# Substitutions in a minibinder against a bacterial STAS domain-containing protein

Target sequence: MGLFNKKNKDTTSSSDGNSYLKISMTKDGSEYTFLLEGRLDTITSPDLESKINEVVGGATKLTMDLAKLEYISSAGLRVLLGALQDMEDKGEMVVCNLTEPVHVVFELTGFGRLFNIE

Starting binder sequence: MTKEEKKEVIKLFIPFLKKLIKEFKKHMAEAKKAGIDPREAAMELEKILFPLRGKFLERAIKEVKKRHAQ

In silico complex, binder last:
């Protein structure tokens, strides 16, 4: 069957930038958790921002689970800060499970002083 | 920091980050035209500008704390 071989032949193309970030969302009432896997950079940050904007209006809690996040840039930090601003006065935002490389960024910039980190 | 101090610091920090992001996008566009991987170019610029982000945040925190201390 040629369809299986054609699928396998095409799986070697991995050049799209958005494949560098996987966003998984779970919902419990008005509480949302985003699991981020890969790289949150200038190219991928708009994808996260868009998904947050879809739910933030009705959210009372927003959790950013960074257990699988390998890299965060200035663009990623800006998206997280924007979400924190959006949750101001209506709920809470938590950032959790920082990996070693991301934790270093938060420590060296002092950025962690702005978030509730668990 | 107090909750109100954090809010004020964030108000100062977000515009600064937006300005940096514009520079990253410009740098990435220039890298792409030059045949350089835009992601790698952005990562190198992030390393160069890393101290600037830290210093800006430190200054923003000091500024806000001065306002609240009178």
């Amino acid at each position: 069957m040629g369809l299986f071989n054609k699928k396998n032949k095409d799986t070697t193309s991995s050049s799209d930038g958005n494949s560098y970030l996987k966003i998984s969302m779970t919902k419990d009432g008005s509480e949302y958790t985003f699991l981020l896997e890969g790289r949150l950079d200038t190219i991928t940050s708009p994808d996260l921002e868009s998904k947050i904007n879809e739910v933030v209006g009705g959210a009372t809690k927003l959790t950013m689970d960074l257990a699988k996040l390998e890299y965060i840039s200035s663009a990623g930090l800006r998206v997280l800060l924007g979400a924190l601003q959006d949750m101001e006065d209506k709920g809470e935002m938590v950032v959790c499970n920082l990996t070693e490389p991301v934790h270093v960024v938060f420590e060296l910039t002092g950025f962690g002083r702005l978030f509730n980190i668990e | 920091m107090t909750k109100e101090e954090k809010k004020e610091v964030i108000k100062l920090f977000i515009p600064f980050l937006k300005k940096l992001i514009k520079e990253f996008k410009k740098h990435m566009a220039e890298a792409k035209k030059a045949g350089i991987d835009p992601r790698e170019a952005a990562m190198e610029l992030e390393k160069i500008l890393f101290p600037l982000r830290g210093k800006f945040l430190e200054r923003a925190i000091k500024e806000v704390k001065k306002r609240h201390a009178q």

The binder lays two helices across the target. The site includes a hydrophobic patch (Leu77, Leu81, Val105, Leu108, Phe111, Leu114), polar residues such as Thr42 and Ser74, and charges such as Asp41, Arg78 and Glu88. All structures and binding outcomes here are computed, not measured.

## Candidate 1: Leu17→Phe

Leu17, in the binder's first helix, rests against target Leu77 and Arg78. Does phenylalanine here reduce affinity for the target?

Result: Yes, predicted affinity falls sharply, and the starting sequence remains the working design. The ring also reaches target Ser74 and Phe111, but binder Lys18 and Met28 lose contacts. The extra bulk may disturb how the helix sits.

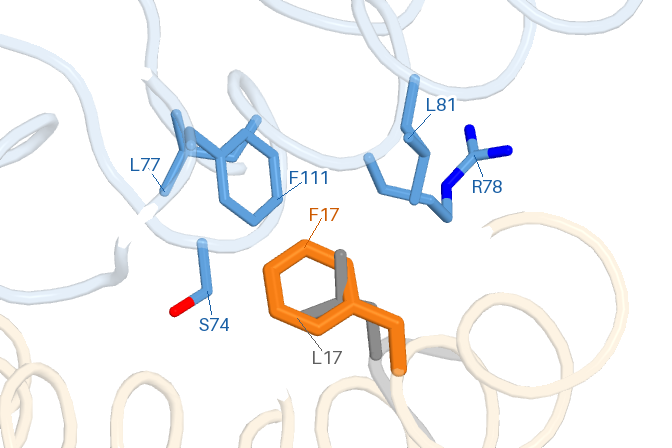
Leu17→Phe, with the old side chain gray, the new one orange, and target Ser74, Leu77, Arg78, Leu81 and Phe111 blue. These views use one predicted model apiece and draw its polar contacts as dashes; the discussion ignores those that don't recur across predictions.

## Candidate 2: Lys18→Asp and Arg53→Ile

Binder Lys18 lies against target Arg78, while Arg53, in the binder's second helix, hydrogen-bonds to target Ser74. Can a variant with aspartate and isoleucine here out-bind the working design?

Result: Yes, by a wide predicted margin, and both substitutions are carried forward. Asp18 forms a salt bridge with target Arg78, and Ile53 meets target Thr109. Charge pairing or nonpolar packing could explain the gain; this candidate alone cannot separate them.

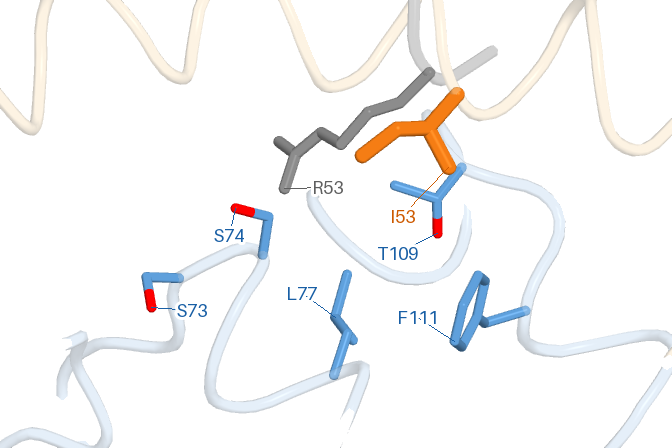
Arg53→Ile beside target Ser73, Ser74, Leu77, Thr109 and Phe111.

## Candidate 3: Ile10→Arg and Phe50→Gly

Binder Ile10 touches target Leu81, Leu84 and Gln85, and binder Phe50 covers target Ser73, Leu77, Val105, Leu108 and Thr109. Are arginine and glycine tolerated without loss of affinity?

Result: No, much predicted affinity is lost, and neither is kept. Arg10 gains a salt bridge to target Glu88, while Gly50 only grazes target Leu108 and Thr109. Lost packing, a more flexible helix or a charge beside leucines could each contribute.

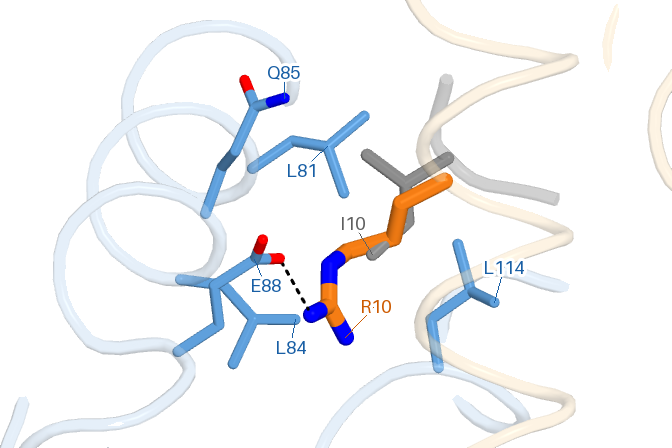
Ile10→Arg beside target Leu81, Leu84, Gln85, Glu88 and Leu114.

## Candidate 4: Phe13→Leu

Phe13, in the binder's first helix, contacts target Leu81 and Phe111. Would leucine hurt how the binder sticks?

Result: No, it is predicted to help, and it joins the working design. Leu13 keeps the same partners, and binder Ile14 now reaches target Gln85, although binder Glu58 loses a salt bridge to target Arg113. A smaller hydrophobic side chain probably fits more comfortably.

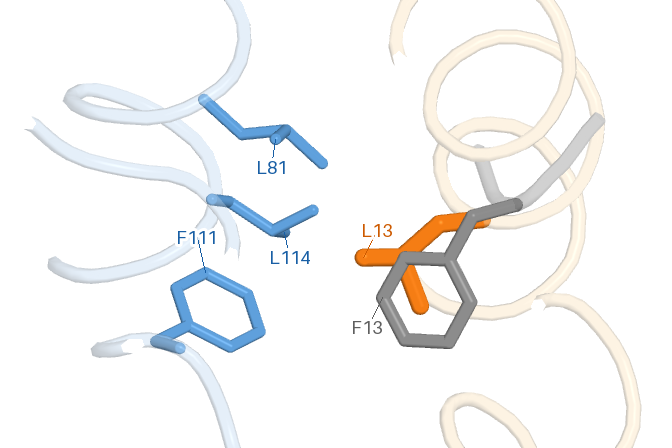
Phe13→Leu beside target Leu81, Phe111 and Leu114.

## Candidate 5: Asp18→Lys

Binder Asp18 has a salt bridge to target Arg78. Does restoring lysine reduce affinity?

Result: No, predicted affinity stays about level, and Asp18 remains. Lysine only brushes target Arg78. The salt bridge thus seems dispensable, which points to Ile53 as the likely source of the gain in candidate 2.

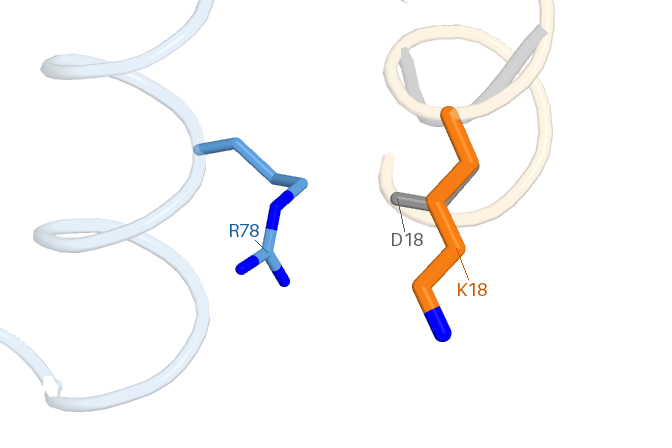
Asp18→Lys beside target Arg78.

## Candidate 6: Leu57→Asn and Lys66→Glu

In the binder's second helix, Leu57 touches target Gly110, Phe111 and Leu114, while binder Lys66 has no lasting partner on the target. Can the variant with asparagine and glutamate out-bind the working design?

Result: No, a tie is predicted, and neither is kept. Asn57 hydrogen-bonds to the backbone of target Thr109 and Gly110, perhaps offsetting the lost hydrophobic contact. Glu66 stays unengaged.

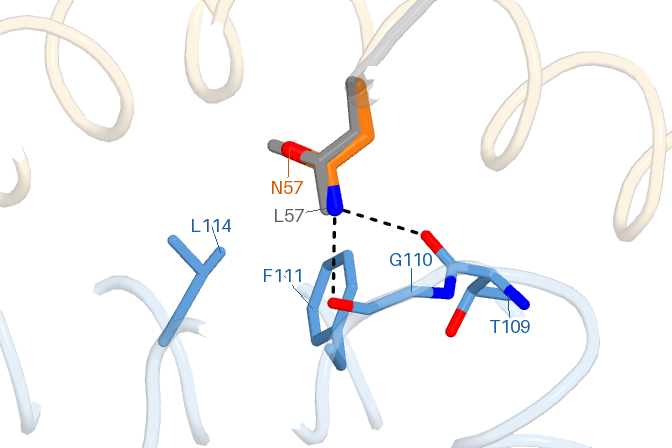
Leu57→Asn beside target Thr109, Gly110, Phe111 and Leu114.

## Candidate 7: Glu46→Arg

Binder Glu46 sits against target Ser73 and hydrogen-bonds to the side chain and backbone of target Ser74. Is reversing its charge tolerated?

Result: Yes, with predicted affinity essentially unchanged, so Glu46 stays. Arginine instead contacts target Tyr71 and hydrogen-bonds to the backbone of target Ile72, apparently trading one polar attachment for another.

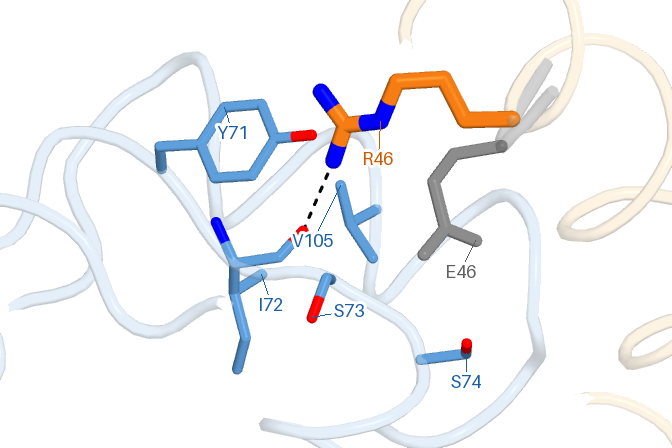
Glu46→Arg beside target Tyr71, Ile72, Ser73, Ser74 and Val105.

## Candidate 8: Phe24→Val

Phe24, in the binder's first helix, only skims target Thr42. Would valine hurt binding?

Result: No, it is expected to help, and it enters the working design. Valine makes only glancing contact with target Thr42 and Ser74. However, binder Met28 now meets target Thr42 and Ile43, and binder Arg39 forms a salt bridge with target Asp41. Removing the ring may let the binder settle against this loop.

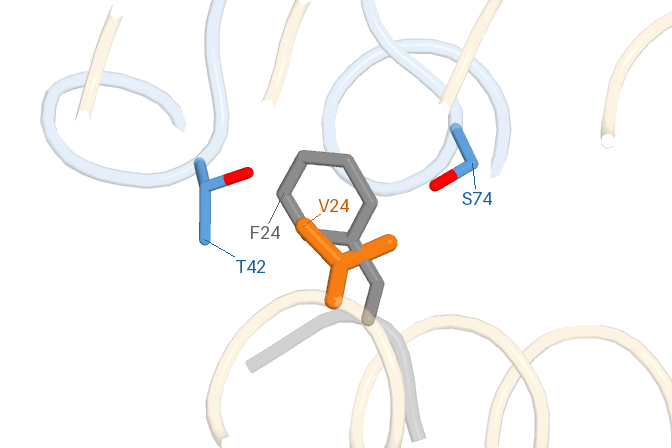
Phe24→Val beside target Thr42 and Ser74.

## Candidate 9: Ile10→Val

Binder Ile10 lies against target Leu81, Leu84 and Gln85. Does shortening it to valine reduce affinity?

Result: No, computed affinity is much the same, and Ile10 stays. Valine loses target Leu84 but keeps Leu81 and Gln85, which seems to be enough.

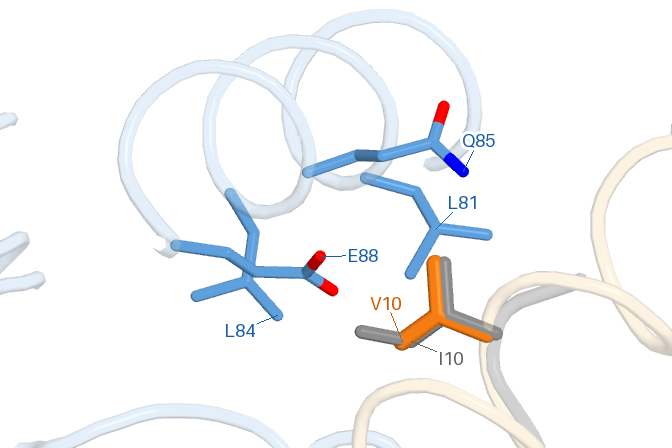
Ile10→Val beside target Leu81, Leu84, Gln85 and Glu88.

## Candidate 10: Asp18→Lys alongside Val24

With Val24 in place, binder Asp18 still pairs with target Arg78. Can lysine out-bind aspartate in this setting?

Result: No, the prediction is a tie, and Asp18 stays. Lysine lies against target Arg78 without a salt bridge, again suggesting that charge matters little here.

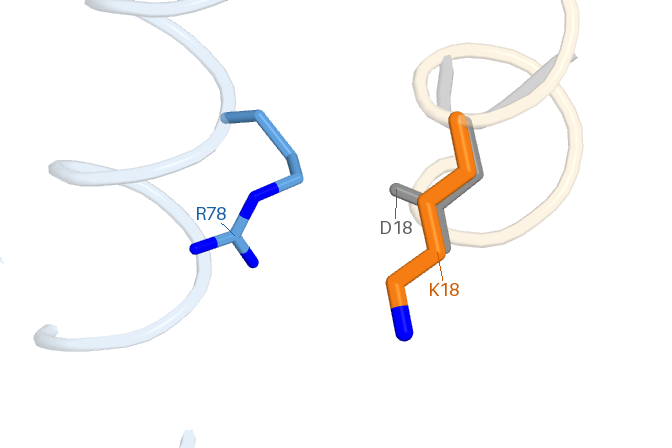
Asp18→Lys beside target Arg78.

## Candidate 11: Asp18→Ser

Serine removes the charge through which binder Asp18 pairs with target Arg78. Is it tolerated without loss of affinity?

Result: Yes, modelled affinity holds about steady, and the working design is unchanged. Serine hydrogen-bonds to target Arg78. Negative, positive and neutral side chains fare alike, perhaps because water competes for these polar interactions.

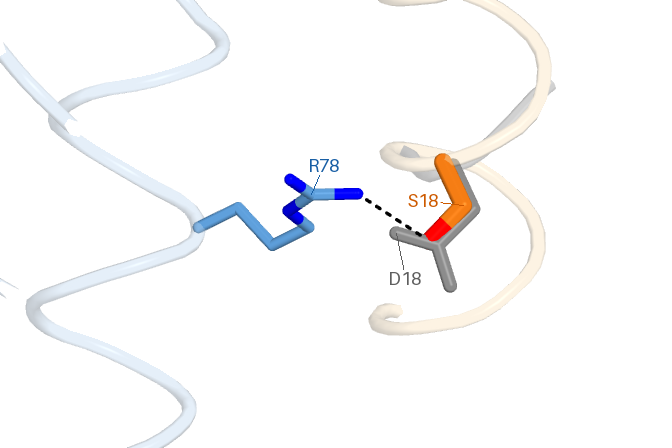
Asp18→Ser beside target Arg78.

## Candidate 12: Lys7→Gly and Ile21→Ala

Binder Lys7 touches target Glu88 and forms a salt bridge with target Asp89. Binder Ile21 contacts target Ser74, Ala75 and Arg78. Would trimming them to glycine and alanine hurt binding?

Result: No, little effect is predicted, and neither is kept. Gly7 hardly reaches target Glu88, and Ala21 makes no lasting contact. The contacts do not explain why these losses cost so little.

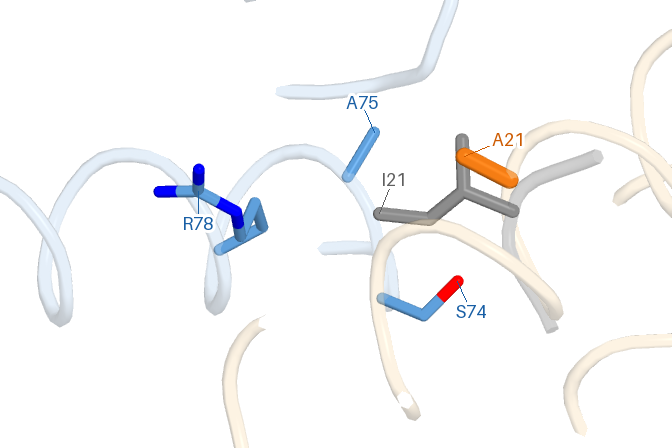
Ile21→Ala beside target Ser74, Ala75 and Arg78.

## Candidate 13: Lys25→His

Lys25, in the binder's first helix, leans on target Thr42. Does histidine reduce affinity?

Result: No, it leaves predicted affinity about where it is, and Lys25 stays. Histidine also meets target Thr42, so this contact probably does not require lysine.

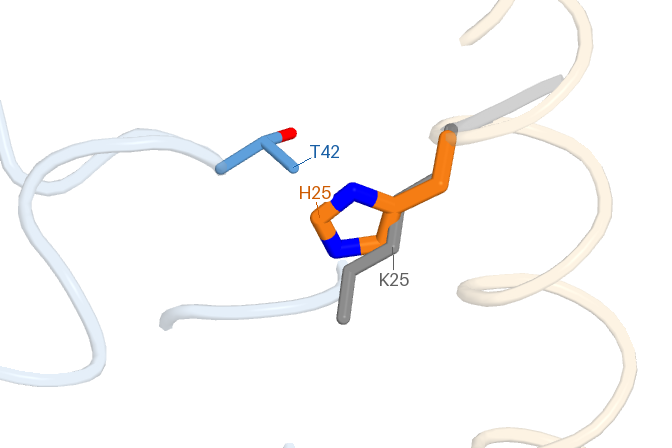
Lys25→His beside target Thr42.

## Candidate 14: Phe50→Val

Phe50, in the binder's second helix, now covers target Ser73, Val105, Leu108 and Thr109. Can the valine variant out-bind the working design?

Result: No, it is predicted to tie, and Phe50 stays. Valine gives up target Ser73 but retains the other partners, suggesting that a modest hydrophobic side chain is sufficient.

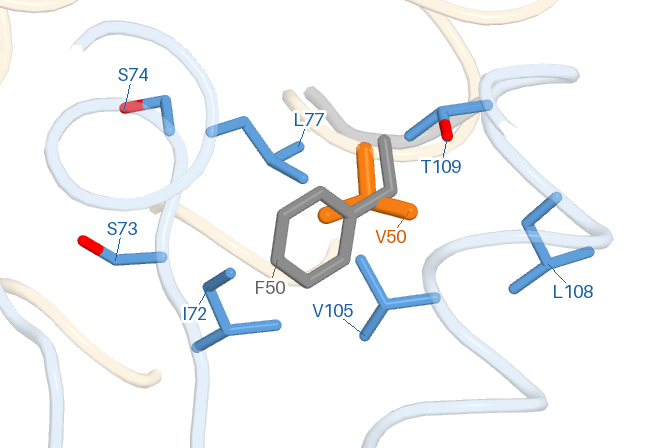
Phe50→Val with nearby target residues including Ser73, Val105, Leu108 and Thr109.

## Candidate 15: Leu17→Lys and Phe50→His

Binder Leu17 touches target Arg78, and binder Phe50 contacts target Ser73, Val105, Leu108 and Thr109. Are lysine and histidine tolerated without loss of affinity?

Result: No, predicted affinity drops steeply, and neither is kept. The binder shifts on the target. Lys17 finds no steady partner, His50 retains target Val105, Leu108 and Thr109, and binder Ile10, Leu13 and Ile14 lose some packing. Repulsion between lysine and target Arg78, or a polar ring on a hydrophobic surface, could be responsible; neither substitution is tested alone.

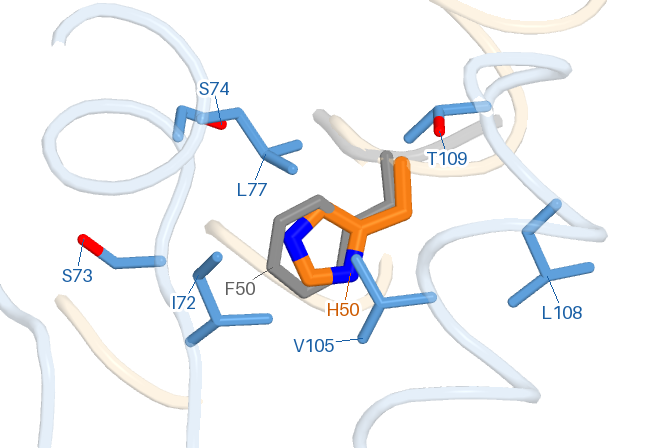
Phe50→His with nearby target residues including Ser73, Val105, Leu108 and Thr109.

## Candidate 16: Lys25→Glu

Binder Lys25 rests against target Thr42. Would the opposite charge hurt how the binder sticks?

Result: No, no real effect is expected, and Lys25 stays. Glutamate only grazes target Thr42. Together with the histidine result, this suggests that the position contributes little.

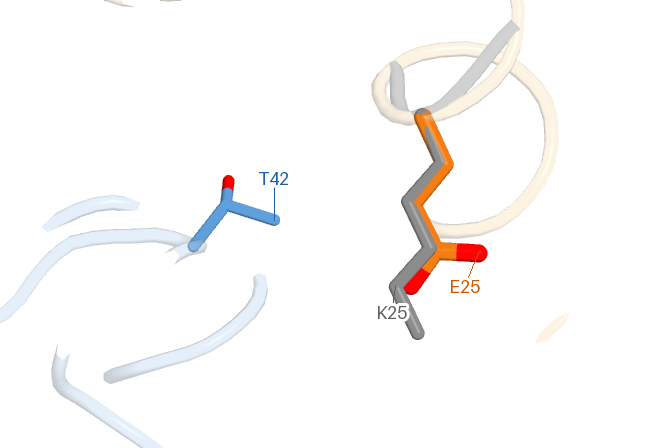
Lys25→Glu beside target Thr42.

## The final design

The best design overall is candidate 8, carrying Phe13→Leu, Lys18→Asp, Phe24→Val and Arg53→Ile. It is predicted to bind far better than the start, and its interface is modelled with confidence.

Final binder sequence: MTKEEKKEVIKLLIPFLDKLIKEVKKHMAEAKKAGIDPREAAMELEKILFPLIGKFLERAIKEVKKRHAQ

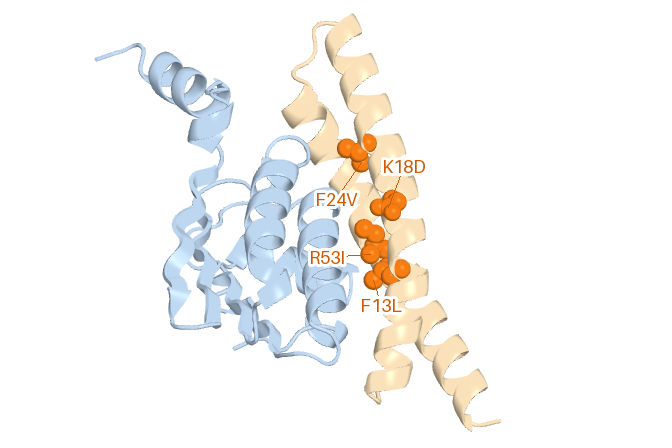
The whole final complex, with the target pale blue, the binder pale orange and the side chains that differ from the start as orange spheres.

## What this target wants from a binder

The predictions favor hydrophobic side chains of suitable size along both binder helices. On the first, that means isoleucine or valine at 10 and leucine at 13, both against target Leu81, with leucine at 17 beside target Arg78. Valine is preferred to phenylalanine at 24, near target Thr42. On the second, it means phenylalanine or valine at 50, against target Val105 and Leu108, and probably isoleucine at 53, against target Thr109 and Phe111.

Polar positions appear more forgiving. Binder positions 18 and 25 accept either charge, and 46 accepts glutamate or arginine, each hydrogen-bonding to the target backbone. An added salt bridge need not improve predicted binding.

The predictions disfavor phenylalanine at binder positions 13 and 24, and strongly so at 17. They also argue against combining Arg10 with Gly50, or Lys17 with His50, pairs that strip hydrophobic side chains from both binder helices at once.